Scientist: The target is a HAMP domain-containing protein from an unclassified Streptomyces, possibly just one domain of it, and the binder is a 67-residue minibinder.

Target: MTEAPVRNPQPARGTAEGAGRDAVGEPELRELLAGLTAVRDGDFGTRLPHQSDGLLGEIATVFNGMVDQLSSVTSEVTRVAREVGSEGALGGQAHVPGASGSWADLTESVNAMAGNLTGQVRSI

Starting binder: SSVYERQGRAIRIVATAQMQGNYEKAANEVKRLREELKSSGEGSPETLESLENMAEMLKEKHKKQQQ

Modelled complex:
């Protein structure tokens, strides 16, 4: 028939599941895409599995650290905004250990906005 | 709505805008809160000054973002 003995050309490599360890793992890339999509959609509970030693493992480590930061900042900002809006500013400063760069700037902005108002400051 | 509710709402708007890198929107919301607190008499001088400084800082970040 027509198997132009072709197989070699090609893609014989493309047919092996697992494609060897030296190829970029399609399943790992699909997990990354799913993780990025979840975070884009506001799901800060998702994490990538940590397993590879190469670049994909480094990407997972950085991704998970980024989502940890997003989750912590979002949780603290939400808590402070709710406490201020419900009970006044007595309770709340956002505290996000390890935040740096723009994350630290955001925390400072929230804390400045959560400042005491004239009529409530000395209730205690 | 109470001043506390307006303060909390402003915090959410500013935080969301800053997380999106929209420093112009964040600065405008800080200015709006400051103007509300000043006109209502509910902002202490210290709080009004802090908000003014923050709005200026956010405007500078917006300006740098334009570059």
């Amino acid at each position: 028939m027509t198997e132009a003995p072709v197989r070699n050309p090609q893609p014989a490599r493309g047919t092996a599941e697992g494609a060897g360890r030296d190829a970029v793992g399609e399943p790992e890339l699909r997990e990354l895409l799913a993780g990025l999509t979840a975070v884009r959609d506001g799901d800060f509970g998702t994490r990538l599995p940590h397993q590879s030693d190469g670049l994909l493992g480094e990407i997972a480590t950085v991704f998970n650290g980024m989502v940890d930061q997003l989750s912590s900042v979002t949780s603290e900002v939400t808590r402070v905004a709710r406490e201020v809006g419900s009970e006044g500013a007595l309770g709340g400063q956002a505290h996000v250990p390890g935040a740096s760069g723009s994350w630290a700037d955001l925390t400072e902005s929230v804390n400045a906005m959560a400042g005491n108002l004239t009529g409530q400051v000395r209730s205690i | 709505s109470s001043v506390y509710e307006r303060q909390g709402r402003a915090i959410r708007i500013v935080a969301t805008a800053q997380m999106q890198g929209n420093y112009e929107k964040a600065a405008n919301e800080v200015k709006r809160l400051r103007e509300e607190l000043k006109s209502s008499g509910e902002g202490s001088p210290e709080t009004l000054e802090s908000l003014e400084n923050m709005a200026e800082m956010l405007k500078e970040k917006h300006k740098k973002q334009q570059q």

Where is the site?

Colleague: Mostly on two helical stretches of the target, L70 to G85 and S102 to V121. It is largely hydrophobic, with polar groups at D105, S109, N116 and Q120. However believable they look, all the structures and binding effects here are computed, not measured.

Scientist: With the starting binder as the baseline, what does M19->K do in its first helix?

Colleague: Predicted binding is greatly reduced. The methionine rests against target W103 and L106, whereas the mutant has no reliable pose. Pushing a charge into that greasy patch is probably costly.

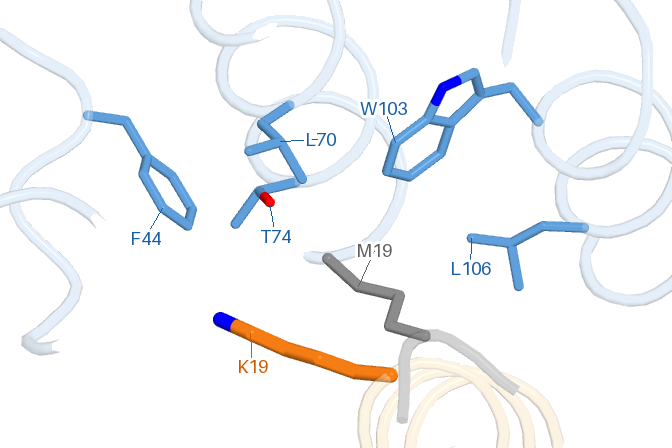
M19->K overlaid on the earlier pose near target W103 and L106, with the old side chain gray, the new one orange and target residues blue. Dashes in these pictures mark polar contacts in a single prediction; the description keeps to bonds found in a majority of the models.

Scientist: And K61->H, in the third helix?

Colleague: That mutant ranks far lower. The lysine forms a salt bridge with target D105, and with histidine no dependable complex emerges. Shorter and mostly uncharged, histidine is likely a poor partner for the aspartate.

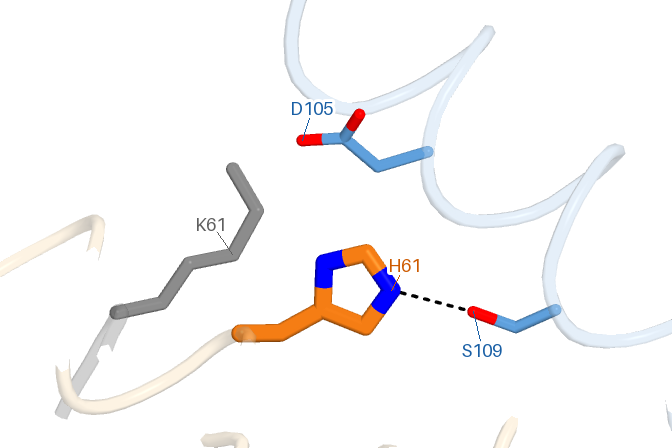
K61->H beside target D105 and S109.

Scientist: What about Q18->Y, in the first helix?

Colleague: Predicted binding is reduced. Glutamine touches target L106 and hydrogen-bonds to S109. Tyrosine lies against L106 and D105 but gives up that bond, which may explain the drop.

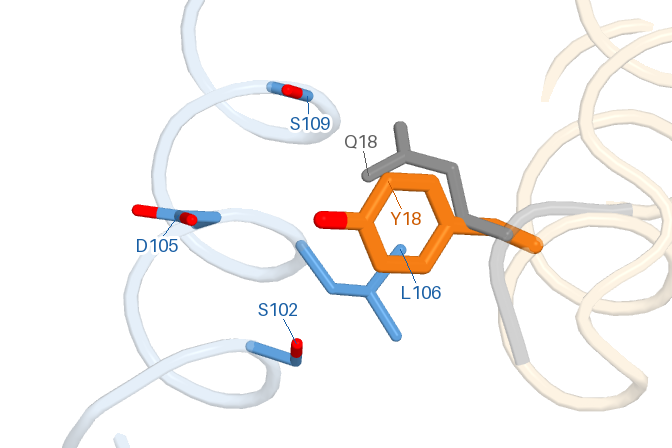
Q18->Y with target D105, L106 and S109.

Scientist: One turn back, how does A15->D fare?

Colleague: It ranks far lower. Alanine sits against target V77, while the aspartate mutant cannot be placed with confidence. Burying a carboxylate there presumably strips away its water and offers nothing in return.

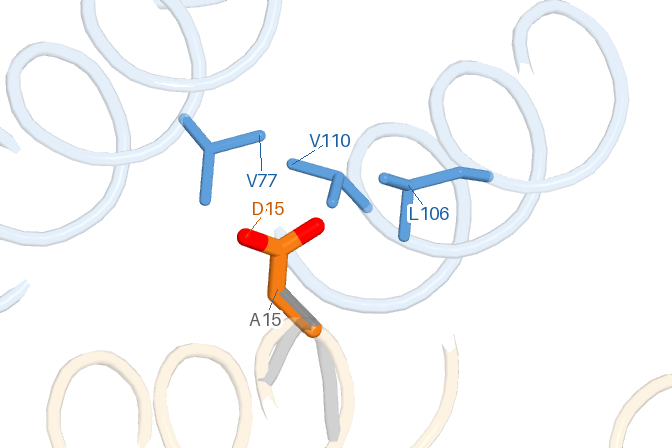
A15->D overlaid on the earlier pose near target V77, L106 and V110.

Scientist: What happens with M54->Q, in the third helix?

Colleague: Predicted binding is improved, and this mutant becomes the baseline. Methionine touches target S109, A112 and M113. Glutamine keeps the M113 contact and hydrogen-bonds to N116 and the backbone of S109. Binder I11 and L33 also pick up target L117, so the gain need not come from those bonds.

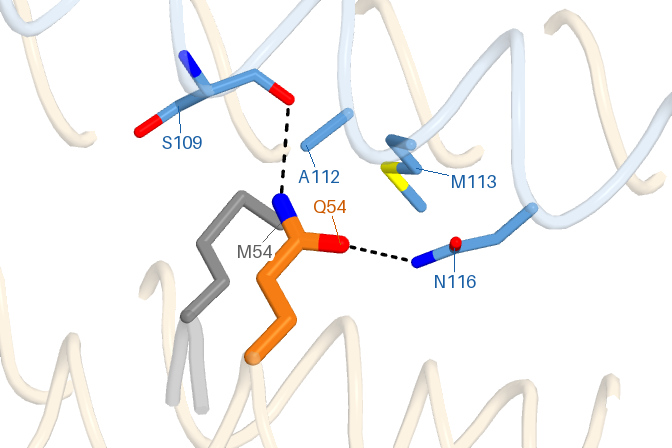
M54->Q among target S109, A112, M113 and N116.

Scientist: And L37->T, in the second helix?

Colleague: It ranks lower. Leucine only grazes target L117 and Q120, and threonine just brushes Q120. Binder I11 and L33 lose L117 too, so the leucine may be supporting the packing around it.

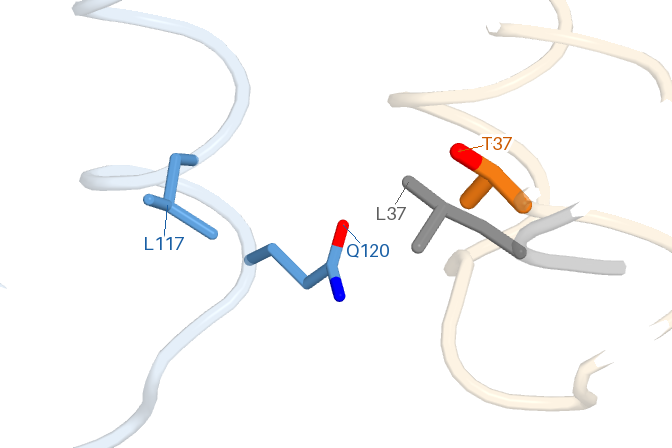
L37->T near target L117 and Q120.

Scientist: What about R12->D + Q18->N, both in the first helix?

Colleague: Predicted binding falls sharply. In the baseline, R12 leans on target A81, while Q18 touches L106 and bonds to S109. The mutant has no trustworthy pose. Asparagine may be too short to reach the serine, but either mutation could be responsible.

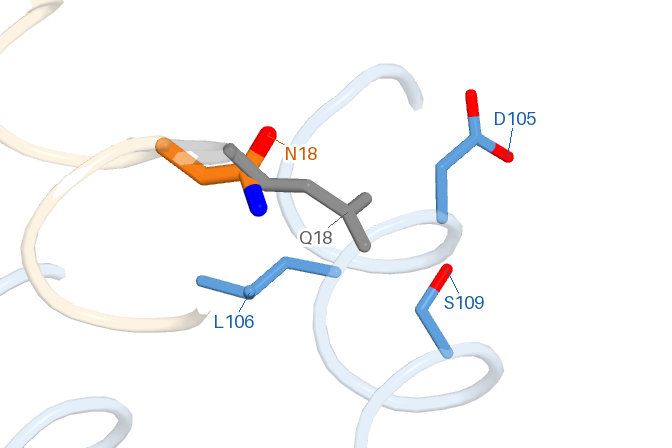
Q18->N beside target D105, L106 and S109.

Scientist: How does Q7->F do, earlier in that helix?

Colleague: It ranks higher and is carried forward as the baseline. Glutamine touches target L117, whereas phenylalanine spreads across M113, N116 and L117. Binder Y4 also gains target L90 and L117. An aromatic ring plausibly covers this hydrophobic surface better than an amide.

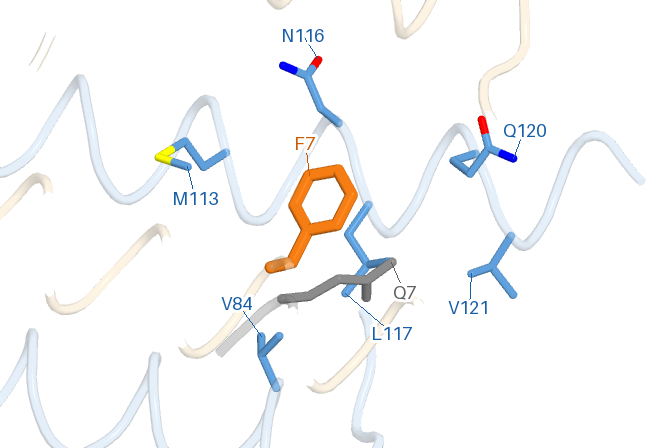
Q7->F with target M113, N116 and L117.

Scientist: Staying in that helix, R12->Y + V14->T?

Colleague: Predicted binding is improved, so both join the baseline. Their partners stay the same: target A81 for position 12 and M113 for position 14. Nearby, binder I11 gains target A114, and binder A15 gains L106. Removing an arginine that starts out near target R82 may ease repulsion, but neither mutation can be credited alone.

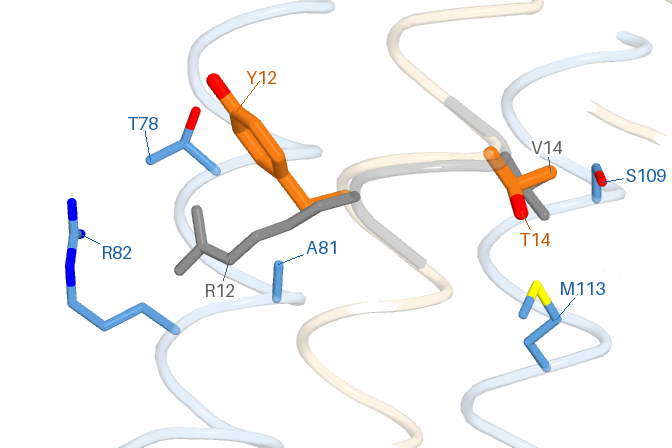
R12->Y + V14->T with target A81, R82 and M113.

Scientist: What does M19->L + Q54->F give?

Colleague: A much lower rank. Methionine reaches target V73, T74, W103 and L106, but leucine keeps only W103 and L106. Phenylalanine lies against target S109 and M113 without glutamine's hydrogen bonds to S109. Leucine's shorter reach, the ring's bulk or both could be the cause.

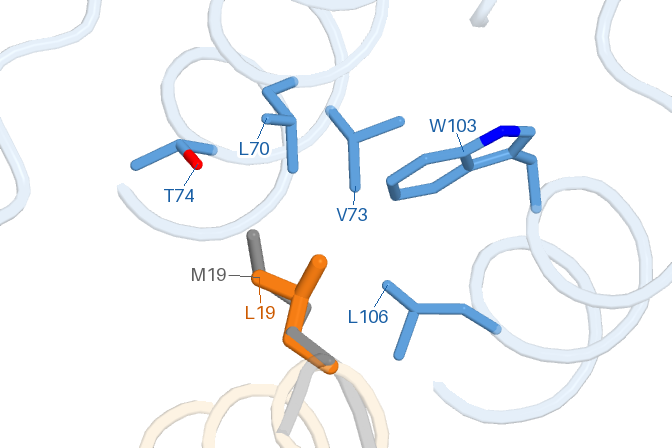
M19->L among target V73, T74, W103 and L106.

Scientist: And I11->V, in the middle of the first helix?

Colleague: Predicted binding is strongly reduced. Isoleucine nestles among target A81, V110, M113 and A114, and valine loses A114. Binder A15 also comes away from target L106. The fit seems close enough that even one missing carbon matters.

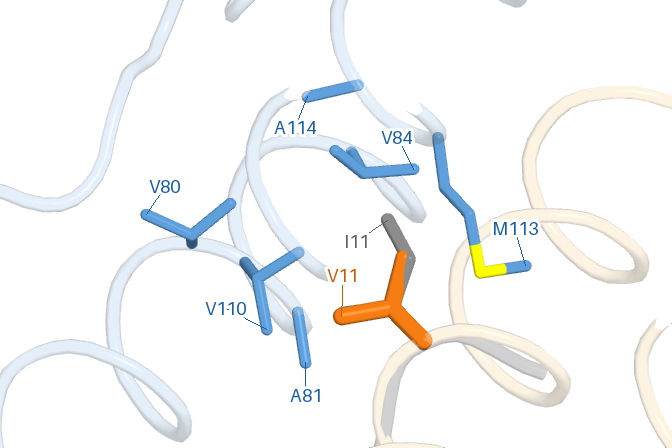
I11->V among target A81, V110, M113 and A114.

Scientist: How about T14->I + A15->V?

Colleague: The pair ranks far lower. Position 14 still meets target M113, and position 15 still meets V77 and L106. However, binder I11 loses target A114 and binder M19 loses W103. The extra bulk may wedge the helix away, though the two mutations cannot be separated.

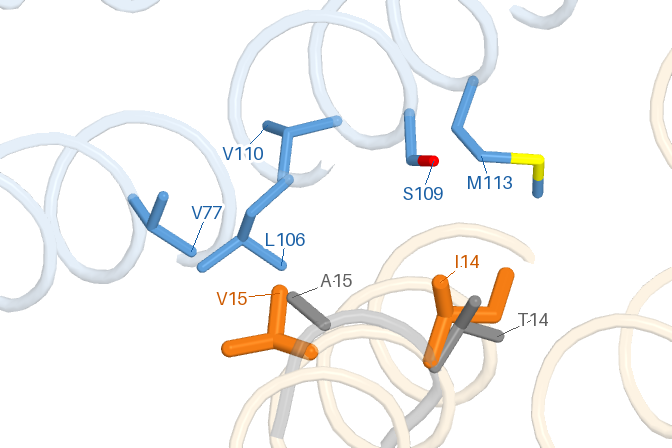
T14->I + A15->V with target V77, L106 and M113.

Scientist: What does L51->T do in the third helix?

Colleague: It reduces predicted binding. Leucine only skims target M113 and N116, and threonine skims N116 alone, which explains little. Binder Y12 and A15 lose target A81 and L106, respectively, so perhaps the leucine helps hold the binder's helices in position.

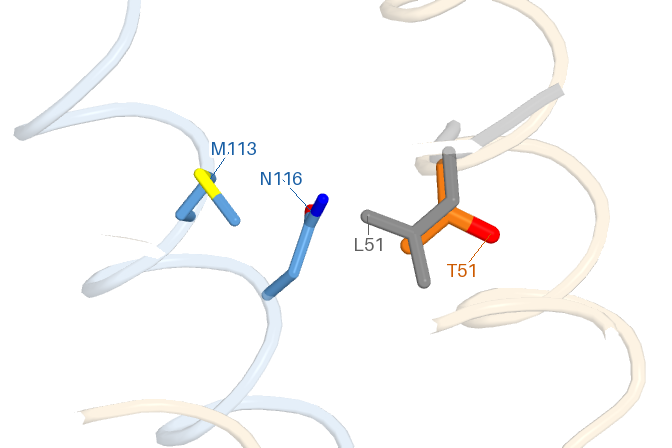
L51->T near target M113 and N116.

Scientist: And E5->Q + E42->K, in the first helix and a loop?

Colleague: That mutant ranks much lower. Position 5 hardly reaches target G85 either way, and position 42 keeps its backbone hydrogen bond to Q120, so their own contacts do not account for it. The binder becomes more positive, and its A15 and M19 lose target L106 and W103, respectively, but the cause is unclear.

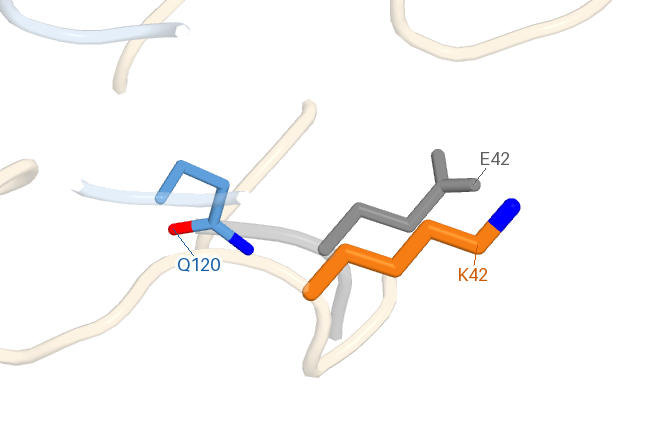
E42->K beside target Q120.

Scientist: What about Q54->L by itself?

Colleague: Predicted binding is essentially unchanged, and the baseline keeps glutamine. Leucine gives up the hydrogen bonds to target S109 but rests against S109 and M113. Those bonds appear dispensable, with nonpolar packing perhaps making up for them.

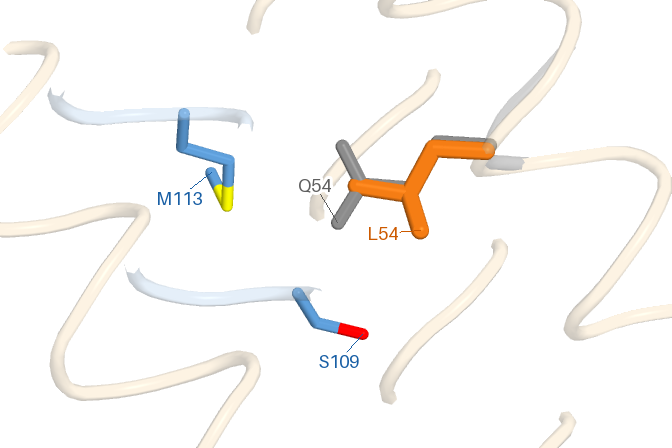
Q54->L with target S109 and M113.

Scientist: And S50->N, in the same helix?

Colleague: It ranks about level, so serine stays. Both side chains hydrogen-bond to target N116. Asparagine also presses against it, but binder T47 loses its own contact there, which may make it an even trade.

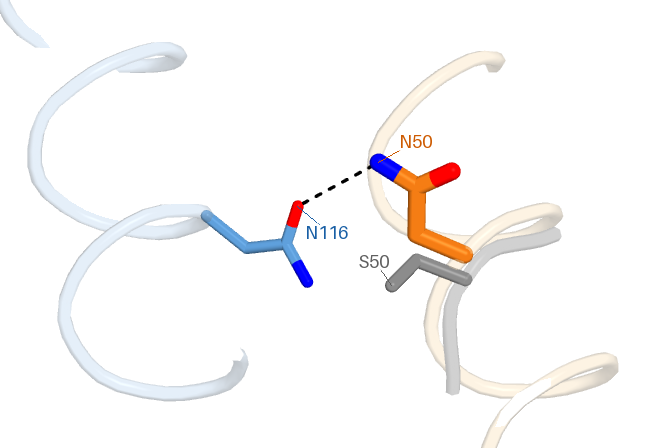
S50->N beside target N116.

Scientist: Which design is best overall?

Colleague: The one carrying Q7->F + R12->Y + V14->T + M54->Q. It ranks far higher than the starting binder, and its interface is predicted with confidence.

Final binder: SSVYERFGRAIYITATAQMQGNYEKAANEVKRLREELKSSGEGSPETLESLENQAEMLKEKHKKQQQ

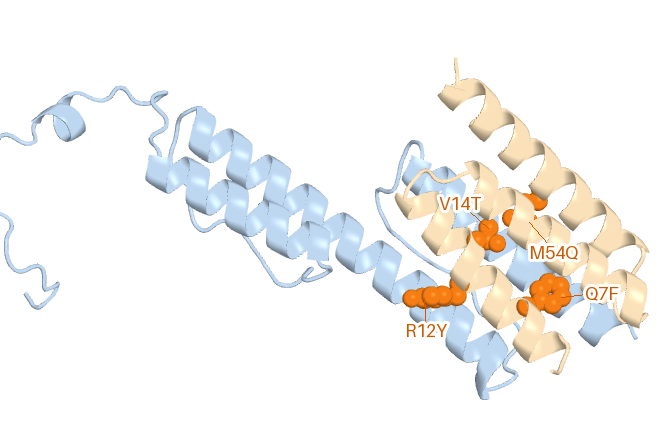
The final complex, with the target pale blue, the binder pale orange and the side chains that differ from the start as orange spheres.

Scientist: So what does this target want from a binder?

Colleague: The predictions favor a first helix that fits its hydrophobic face closely. That means an aromatic ring at binder position 7 over target M113 and L117, isoleucine at 11 against V110 and A114, a small alanine at 15 against V77, and a long, flexible methionine at 19 reaching from W103 to V73. Tyrosine at 12 and threonine at 14 are favored as a pair.

Around that core, they favor glutamine at binder position 18 for target S109 and lysine at 61 for D105. Position 54 takes glutamine or leucine about equally well, and 50 takes serine or asparagine. The leucines at 37 and 51 are worth keeping, although they scarcely touch the target.

They disfavor charges at binder positions 15 and 19, a smaller side chain at 11, and added bulk at 14 and 15 together. Replacing the glutamates at 5 and 42 with glutamine and lysine together is also best avoided, even though the contacts do not show why.